# Nanobody variants against a Dictyoglomus ArsR-family regulator

The target is an ArsR-family transcriptional regulator from Dictyoglomus.

Target sequence: MPKKENYTALSDEALQNMSDILKILAHPLRIKLIFILAQNSATVSDLLKILNVRQPNLSQHLTLLKRVKLLKTKREGKSVYYQLSHPEIRDLLESINEITKEIQR

Starting nanobody, numbered sequentially rather than by an antibody scheme: QVQLQESGGGLVQPGGSLRLSCAASGFSFELYGMSWVRQAPGEGREWVSTIFAFDNITAYADSVKGRFTIARDNVKNTLYLLMDSLKSDDTAVYYCARGWDHEDKYAYWGQGTQVTVSS

In silico complex, binder last:
Amino acid sequence: MPKKENYTALSDEALQNMSDILKILAHPLRIKLIFILAQNSATVSDLLKILNVRQPNLSQHLTLLKRVKLLKTKREGKSVYYQLSHPEIRDLLESINEITKEIQR
Amino acid sequence: QVQLQESGGGLVQPGGSLRLSCAASGFSFELYGMSWVRQAPGEGREWVSTIFAFDNITAYADSVKGRFTIARDNVKNTLYLLMDSLKSDDTAVYYCARGWDHEDKYAYWGQGTQVTVSS
Repeated sequence: MPKKENYTALSDEALQNMSDILKILAHPLRIKLIFILAQNSATVSDLLKILNVRQPNLSQHLTLLKRVKLLKTKREGKSVYYQLSHPEIRDLLESINEITKEIQR
Repeated sequence: QVQLQESGGGLVQPGGSLRLSCAASGFSFELYGMSWVRQAPGEGREWVSTIFAFDNITAYADSVKGRFTIARDNVKNTLYLLMDSLKSDDTAVYYCARGWDHEDKYAYWGQGTQVTVSS
């Protein structure tokens, strides 16, 4: 009967993949984008209205998040909407926020 | 469990002022955009205002711009709507909602508080 298979079964590849996701999340604007998009899908125009950011900077981060498949797009009419590919990522970031509040008191 | 509870409504004369409050609990308030939505008798719900979670960004419906101010206190987990220069057309039940969509797609909202503007 295996009792610790999951811990001892993690490969170096799995650990690297987890590290890569955490590195992508380690940016304030990308964290903001994830929380915004967890509430509703949005166009670039929407995001420019609700964030204090210039379009080239926003586009760079949206492209990165889409390339790593944390965001996806859906075309409706003339508009392209961004949305989270994996909504559970919001729960991860909420947990991190709670931890940071406990650390800072 | 997400809870939103509005208060501060009442009867006022045209030109008067009211301050609405919405107490929030059951979620990390500071991470979410928050909105006010109103519904007059026999009408659909109308978006009033949104305050976003980041960068101190606010938005208002054209019908209330310059008269209403939305604000939030992330320490007290409270959303506010300061209403000035009230008109009879502002008579409605006002709802606090979590989210920033100005359509009727909010998953979480309160029971509402009545605002009546009448002479």

All structures and shifts in binding described here are computed predictions, untested by experiment.

## 1. H102D

H102D, in CDR3, is predicted to bind more weakly than the starting design, which remains the parent for the next trial. H102 has no stable contact with the target, and the variant cannot be placed reliably, so contacts do not explain the loss.

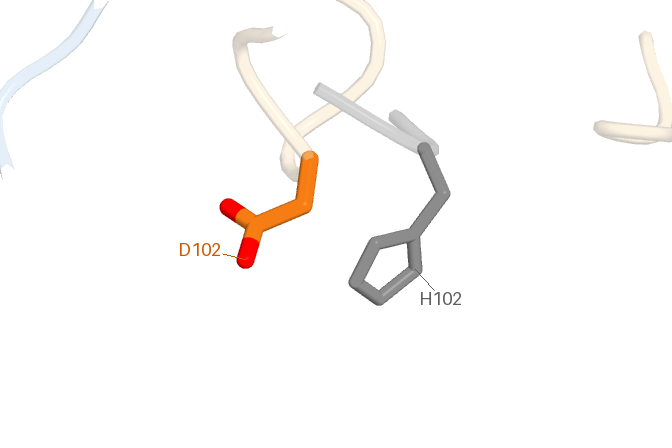
H102D overlaid on the parent's pose, with the old side chain gray, the new one orange and no target residue (otherwise blue) near enough to draw. These views use one predicted model apiece and draw its polar contacts as dashes; only those that persist from model to model count as bonds in the text.

## 2. R98Y and D104R

Together, R98Y and D104R give a design predicted to bind much more tightly, and it becomes the parent. Neither original CDR3 residue engages the target steadily. Now Y98 rests against target Q39 and R104 hydrogen-bonds to target S41. Binder Y32, I57 and W100 also gain packing against target F35, L51 and S41, respectively. The benefit cannot be assigned to either change alone.

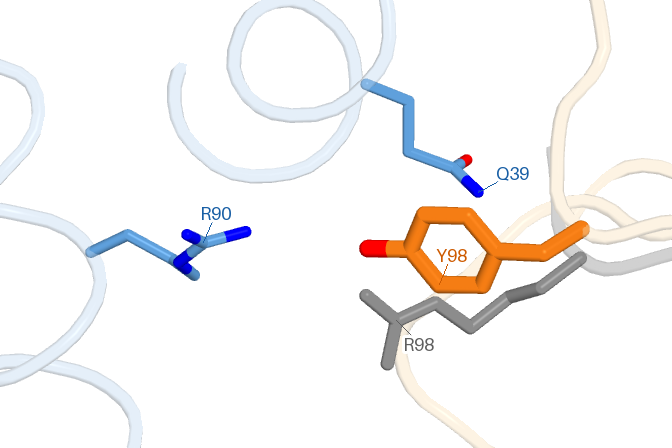
R98Y with target Q39 and R90.

## 3. W100R and R104G

With W100R and R104G, the nanobody is predicted to bind much more weakly. In the parent, W100 lies against target I36, Q39 through A42, D46 and I50, and hydrogen-bonds to the I36 backbone. Arginine probably cannot replace that broad ring, while glycine removes the side chain that reaches target S41. No dependable pose emerges, and either change could be responsible.

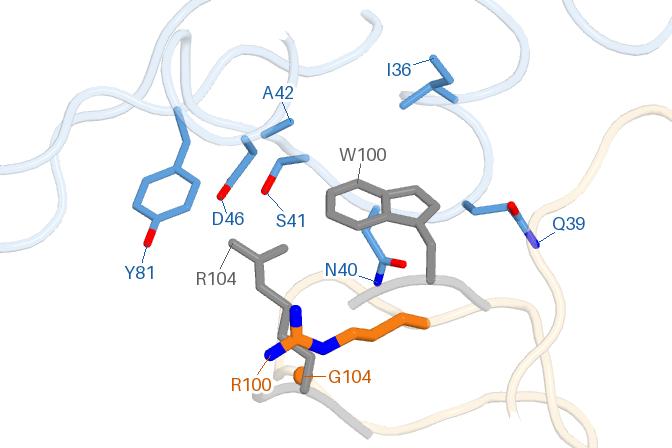
W100R and R104G on the parent's pose, with target residues including I36, Q39 and S41.

## 4. G99L

The CDR3 variant G99L is predicted to bind much more weakly. Glycine only grazes target Q39 and N40, and leucine only grazes Q39. The damage appears on either side: binder Y98 loses its packing against target Q39, and W100 loses both its packing and its hydrogen bond at target I36. Added bulk here seems to displace the neighbors.

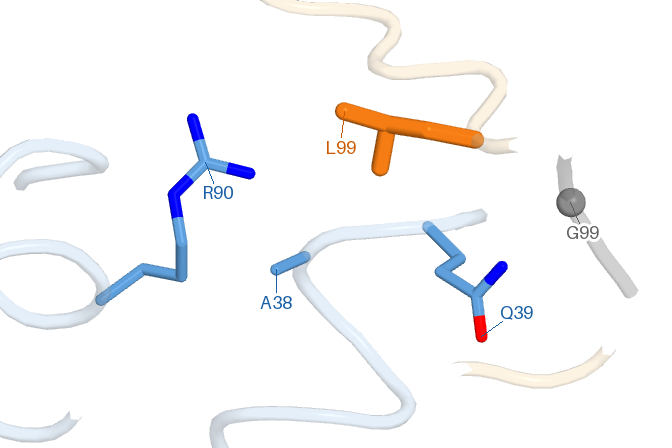
G99L with the parent overlaid on the new pose, beside target A38, Q39 and R90.

## 5. F54R

Changing CDR2 by F54R yields a design predicted to bind far more weakly. The parent's phenylalanine sits against K32, F35 and I36 on a target helix. The variant's pose is uncertain, but arginine would plausibly suit this largely nonpolar patch poorly and bring a positive charge near the lysine.

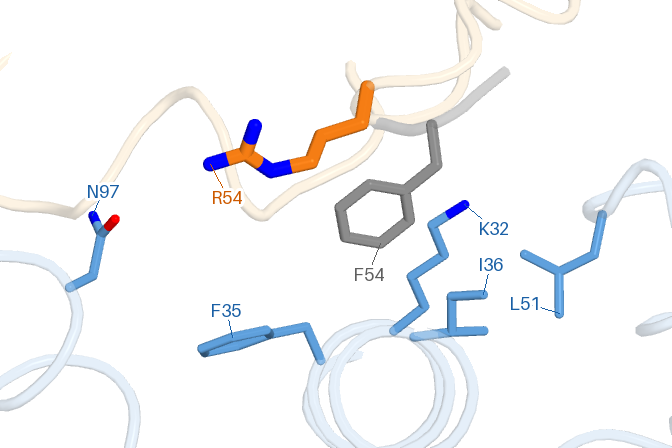
F54R on the parent's pose, with target residues including K32, F35 and I36.

## 6. R104T

R104T is predicted to bind much more weakly than the parent. Threonine is probably too short to reproduce arginine's hydrogen bond to target S41, although there is no reliable pose to confirm this. Since binder Y98 is still present, the result shows that R104 matters in its own right.

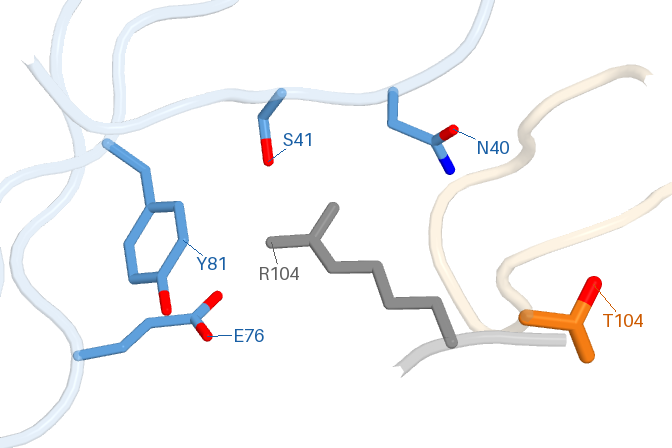
R104T on the parent's pose, with target N40, S41, E76 and Y81.

## 7. D55L

After D55L, the design is predicted to bind more weakly. The CDR2 aspartate forms a salt bridge with target K32, touches target N52 and hydrogen-bonds to its backbone. Leucine instead packs against target L51, which binder I57 ceases to touch. A new salt bridge from binder R104 to target E76 apparently does not make up for the lost polar contacts.

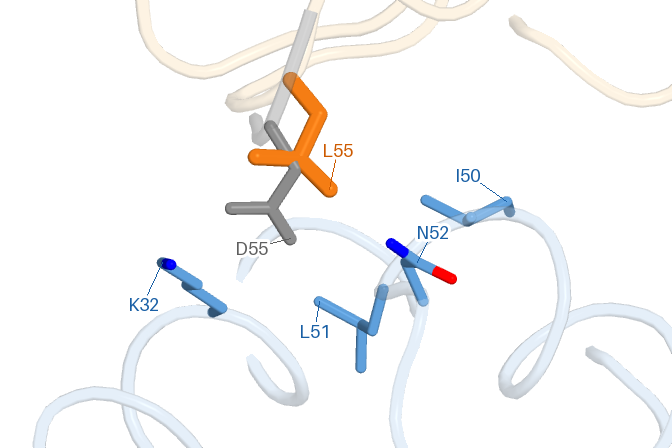
D55L with target K32, I50, L51 and N52.

## 8. I57F

I57F, also in CDR2, is predicted to bind more weakly. Isoleucine contacts target I50 and L51, whereas phenylalanine lies against K49 and I50. Binder D55 meanwhile loses its packing and hydrogen bond at target N52, suggesting that the larger ring disturbs the fit nearby.

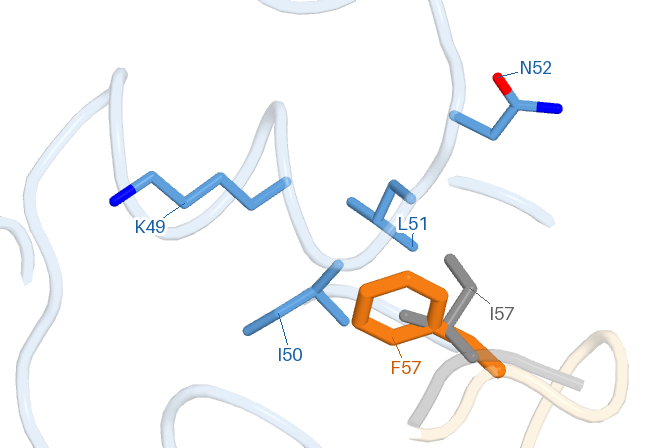
I57F with target K49, I50, L51 and N52.

## 9. Y32E and D101L

The variant carrying Y32E and D101L is predicted to bind much more weakly. Y32 in CDR1 packs against target F35, Q39, R90 and E94 and hydrogen-bonds to E94, while binder D101 touches target N40. Glutamate would remove the ring and put a negative charge near E94. That is a plausible cause, but the pose is unresolved and D101L may contribute.

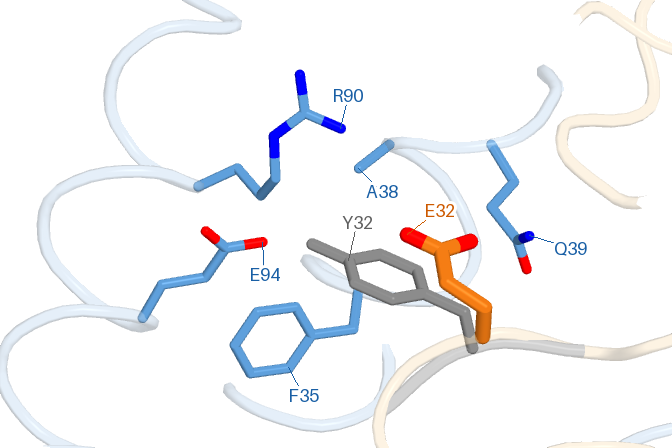
Y32E on the parent's pose, with target F35, A38, Q39, R90 and E94.

## 10. I57T and W100R

Pairing I57T with W100R produces a design predicted to bind far more weakly, with no trustworthy placement on the target. Threonine offers less nonpolar surface to target I50 and L51, and the tryptophan's wide footprint is again given up. Both trials containing W100R fare badly, which points to W100, though neither isolates it.

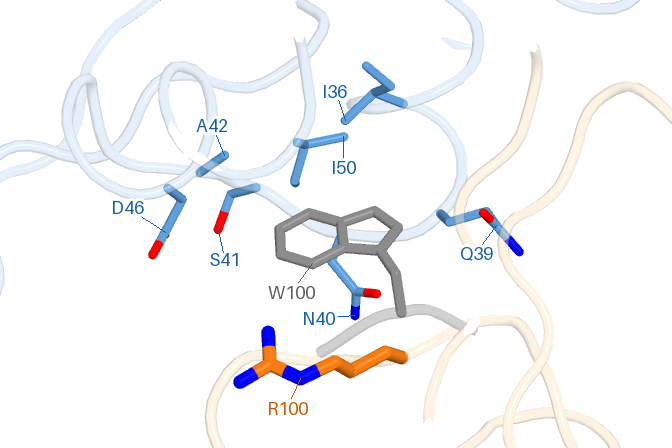
W100R on the parent's pose, with target residues including I36, Q39, N40 and I50.

## 11. Y32V and D55F

Y32V combined with D55F is predicted to bind much more weakly. Valine lacks the tyrosine's reach and the hydroxyl that can bond to target E94. Phenylalanine cannot supply the aspartate's salt bridge to target K32 or its hydrogen bond to target N52. Either loss could matter, and the modelled complex is too uncertain to say more.

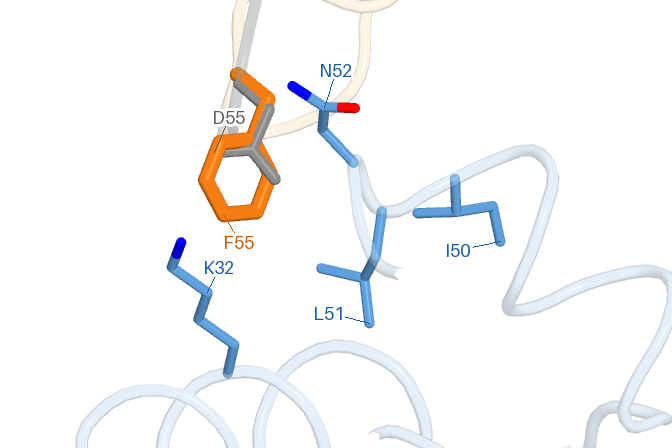
D55F on the parent's pose, with target K32, I50, L51 and N52.

## 12. F54E

With F54E, the nanobody is predicted to bind much more weakly and has no convincing pose. Glutamate might in principle pair with target K32, yet it fares poorly, as arginine does. The failure of both charges suggests that what counts is nonpolar packing against target F35, I36 and the carbon chain of K32.

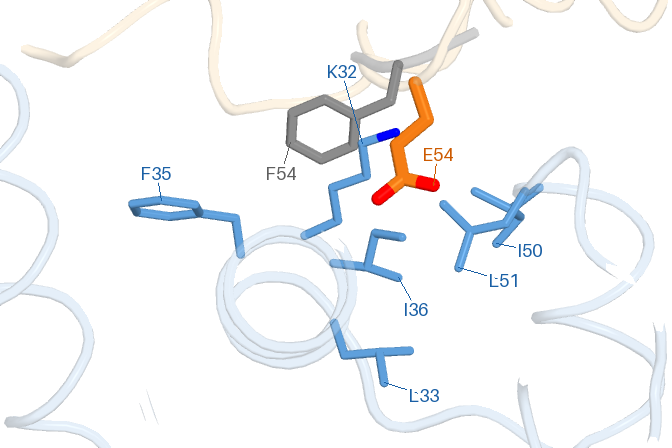
F54E on the parent's pose, with target residues including K32, F35 and I36.

## 13. R104N

The R104N variant is predicted to bind far more weakly. Asparagine loses the hydrogen bond to target S41 and finds no lasting substitute. Binder D101 also stops packing against target N40, and D55 loses its bond to the target N52 backbone. As with threonine, polarity alone seems insufficient, and arginine's length or charge is probably needed.

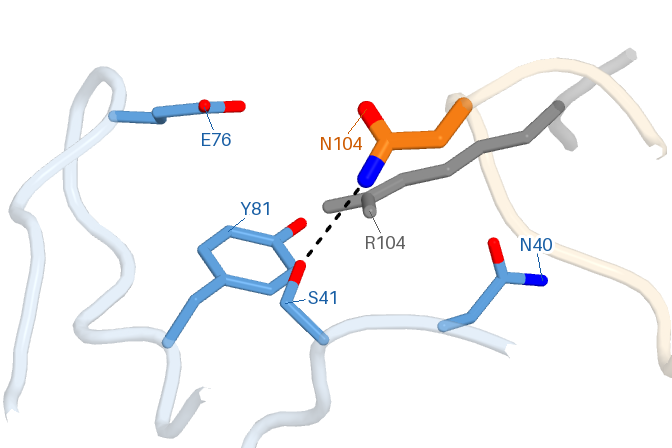
R104N with target N40, S41, E76 and Y81.

## 14. S28Y and E30W

Two CDR1 changes, S28Y and E30W, give a design predicted to bind much more weakly. S28 only skims target E94 and E98, but E30 hydrogen-bonds to target N97 and forms a salt bridge with target K101. Losing that charge pair is a likely cost, as is crowding by two large rings. Without a reliable pose or single changes, the cause stays open.

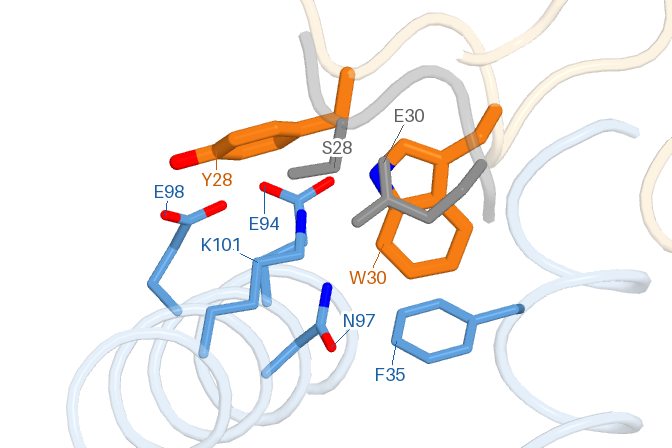
S28Y and E30W with target F35, E94, N97, E98 and K101.

## 15. G99N

G99N is predicted to bind more weakly. Where glycine hardly meets the target, asparagine makes backbone-mediated hydrogen bonds with target Q39, but binder W100 loses its contact with target D46. The penalty is milder than with leucine. Both replacements disturb W100, so glycine may be valuable for the loop shape it allows.

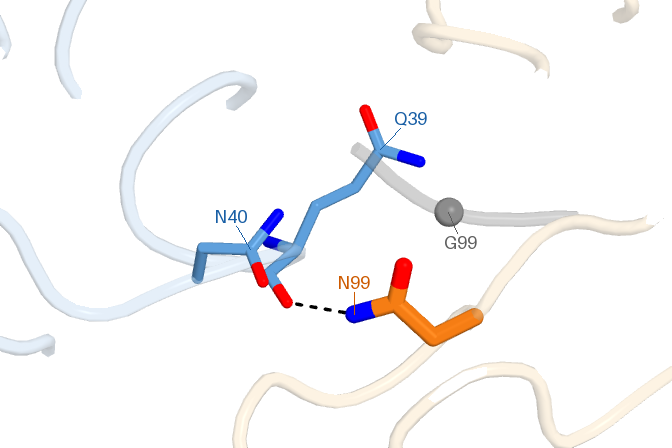
G99N with the parent overlaid on the new pose, beside target Q39 and N40.

## 16. F52Q

F52Q in CDR2 is predicted to bind more tightly and is carried into the new parent. Glutamine packs against target I50 as phenylalanine does, so this contact needs no aromatic ring. The differences lie in CDR3, where D101 trades packing against target N40 for a hydrogen bond and R104 also bonds to N40. These bonds may account for the gain, though their link to F52Q is unclear.

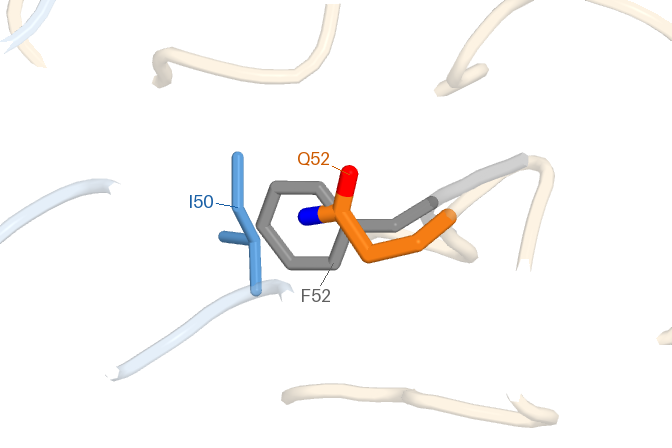
F52Q with target I50.

## 17. D101G and H102D

Adding D101G and H102D gives a design predicted to bind more tightly, and both changes are kept. Each new residue only brushes target N40. Binder D101's hydrogen bond to N40 is lost, as is R104's, but the W100 backbone now bonds to it and K105 packs against it. Binder Y32 gains packing against target E94, while W100 gives up target S41 and D46.

Glycine may let the loop settle differently around N40. H102D alone is unfavorable in trial 1, but that parent differs, so its role here is unknown.

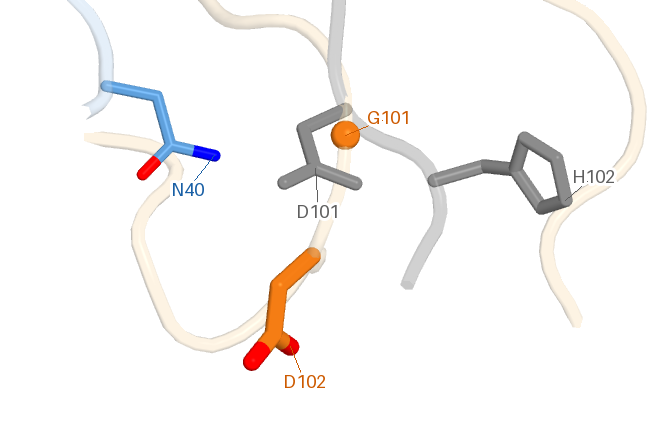
D101G and H102D with target N40.

## 18. L31Y and D55N

When L31Y and D55N are combined, the design is predicted to bind much more weakly. Binder L31 contacts target F35 and N97, and tyrosine keeps only F35. N55 packs against target I50 and bonds to the K49 and I50 backbones, in place of the aspartate's K32 salt bridge and N52 contacts.

Binder E30 also loses its bond to target N97, and F54 its packing against target F35. New hydrogen bonds from binder S28 to target E94 and N97, and relief of E30's close approach to target E98, evidently do not compensate.

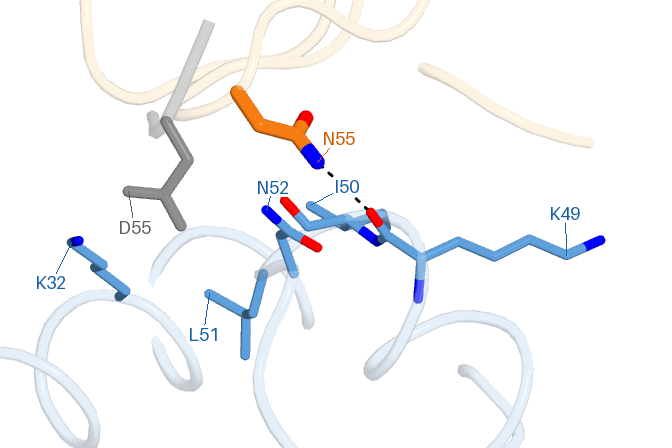
D55N with target K32, K49, I50, L51 and N52.

## 19. S28N and L31N

S28N with L31N is predicted to bind far more weakly. The nanobody adopts a different pose, in which N28 has no stable contact and N31 lies against target E76 instead of F35 and N97. The leucine's nonpolar packing may help hold CDR1 in place, although this trial does not separate the two changes.

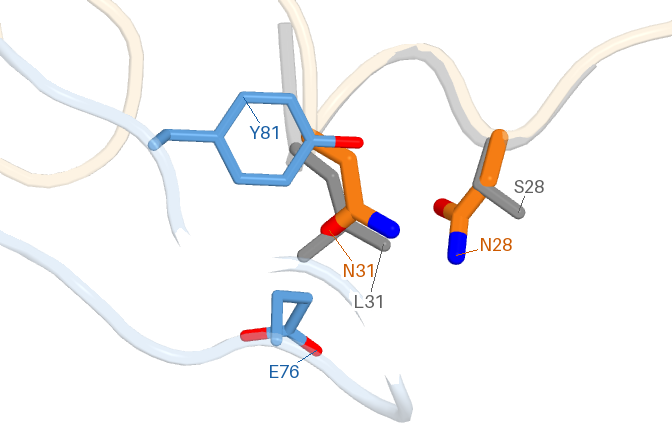
S28N and L31N with the parent overlaid on the new pose, beside target E76 and Y81.

## The best design and what the target favors

The best design comes from trial 17 and carries F52Q, R98Y, D101G, H102D and D104R. It is predicted to bind much more tightly than the starting nanobody, and its interface is modelled with confidence.

Final sequence: QVQLQESGGGLVQPGGSLRLSCAASGFSFELYGMSWVRQAPGEGREWVSTIQAFDNITAYADSVKGRFTIARDNVKNTLYLLMDSLKSDDTAVYYCAYGWGDERKYAYWGQGTQVTVSS

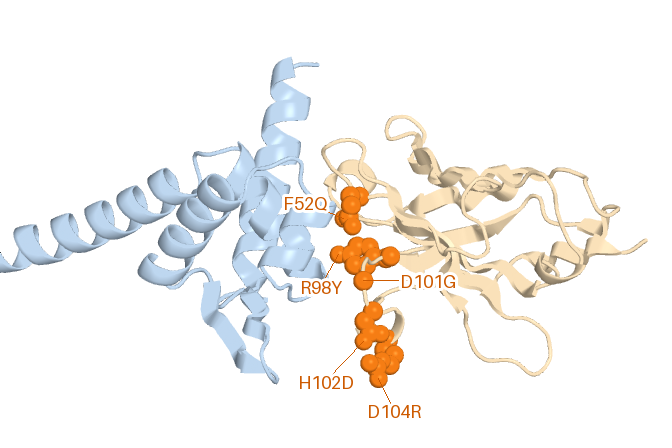
The final complex, with the target pale blue, the binder pale orange and side chains that differ from the start as orange spheres.

The predictions favor aromatic and nonpolar side chains along the target helix from K32 to Q39, supplied by binder L31, Y32, F54, Y98 and W100. The evidence is most direct for F54, since the others are changed only in pairs. Beside target I50, binder Q52 and I57 each do better than phenylalanine.

Around this core, the predictions favor charged binder residues with specific target partners: D55 for K32 and the N52 backbone, a long R104 for S41 and, less certainly, E30 for N97 and K101. CDR3 does best with glycine at 99 and with the G101 and D102 pair near target N40.

They argue against a charge at binder position 54, a larger residue at 99, a short side chain at 104 and loss of the acid at 55. New contacts are also a poor trade when they unsettle existing ones, as G99N suggests.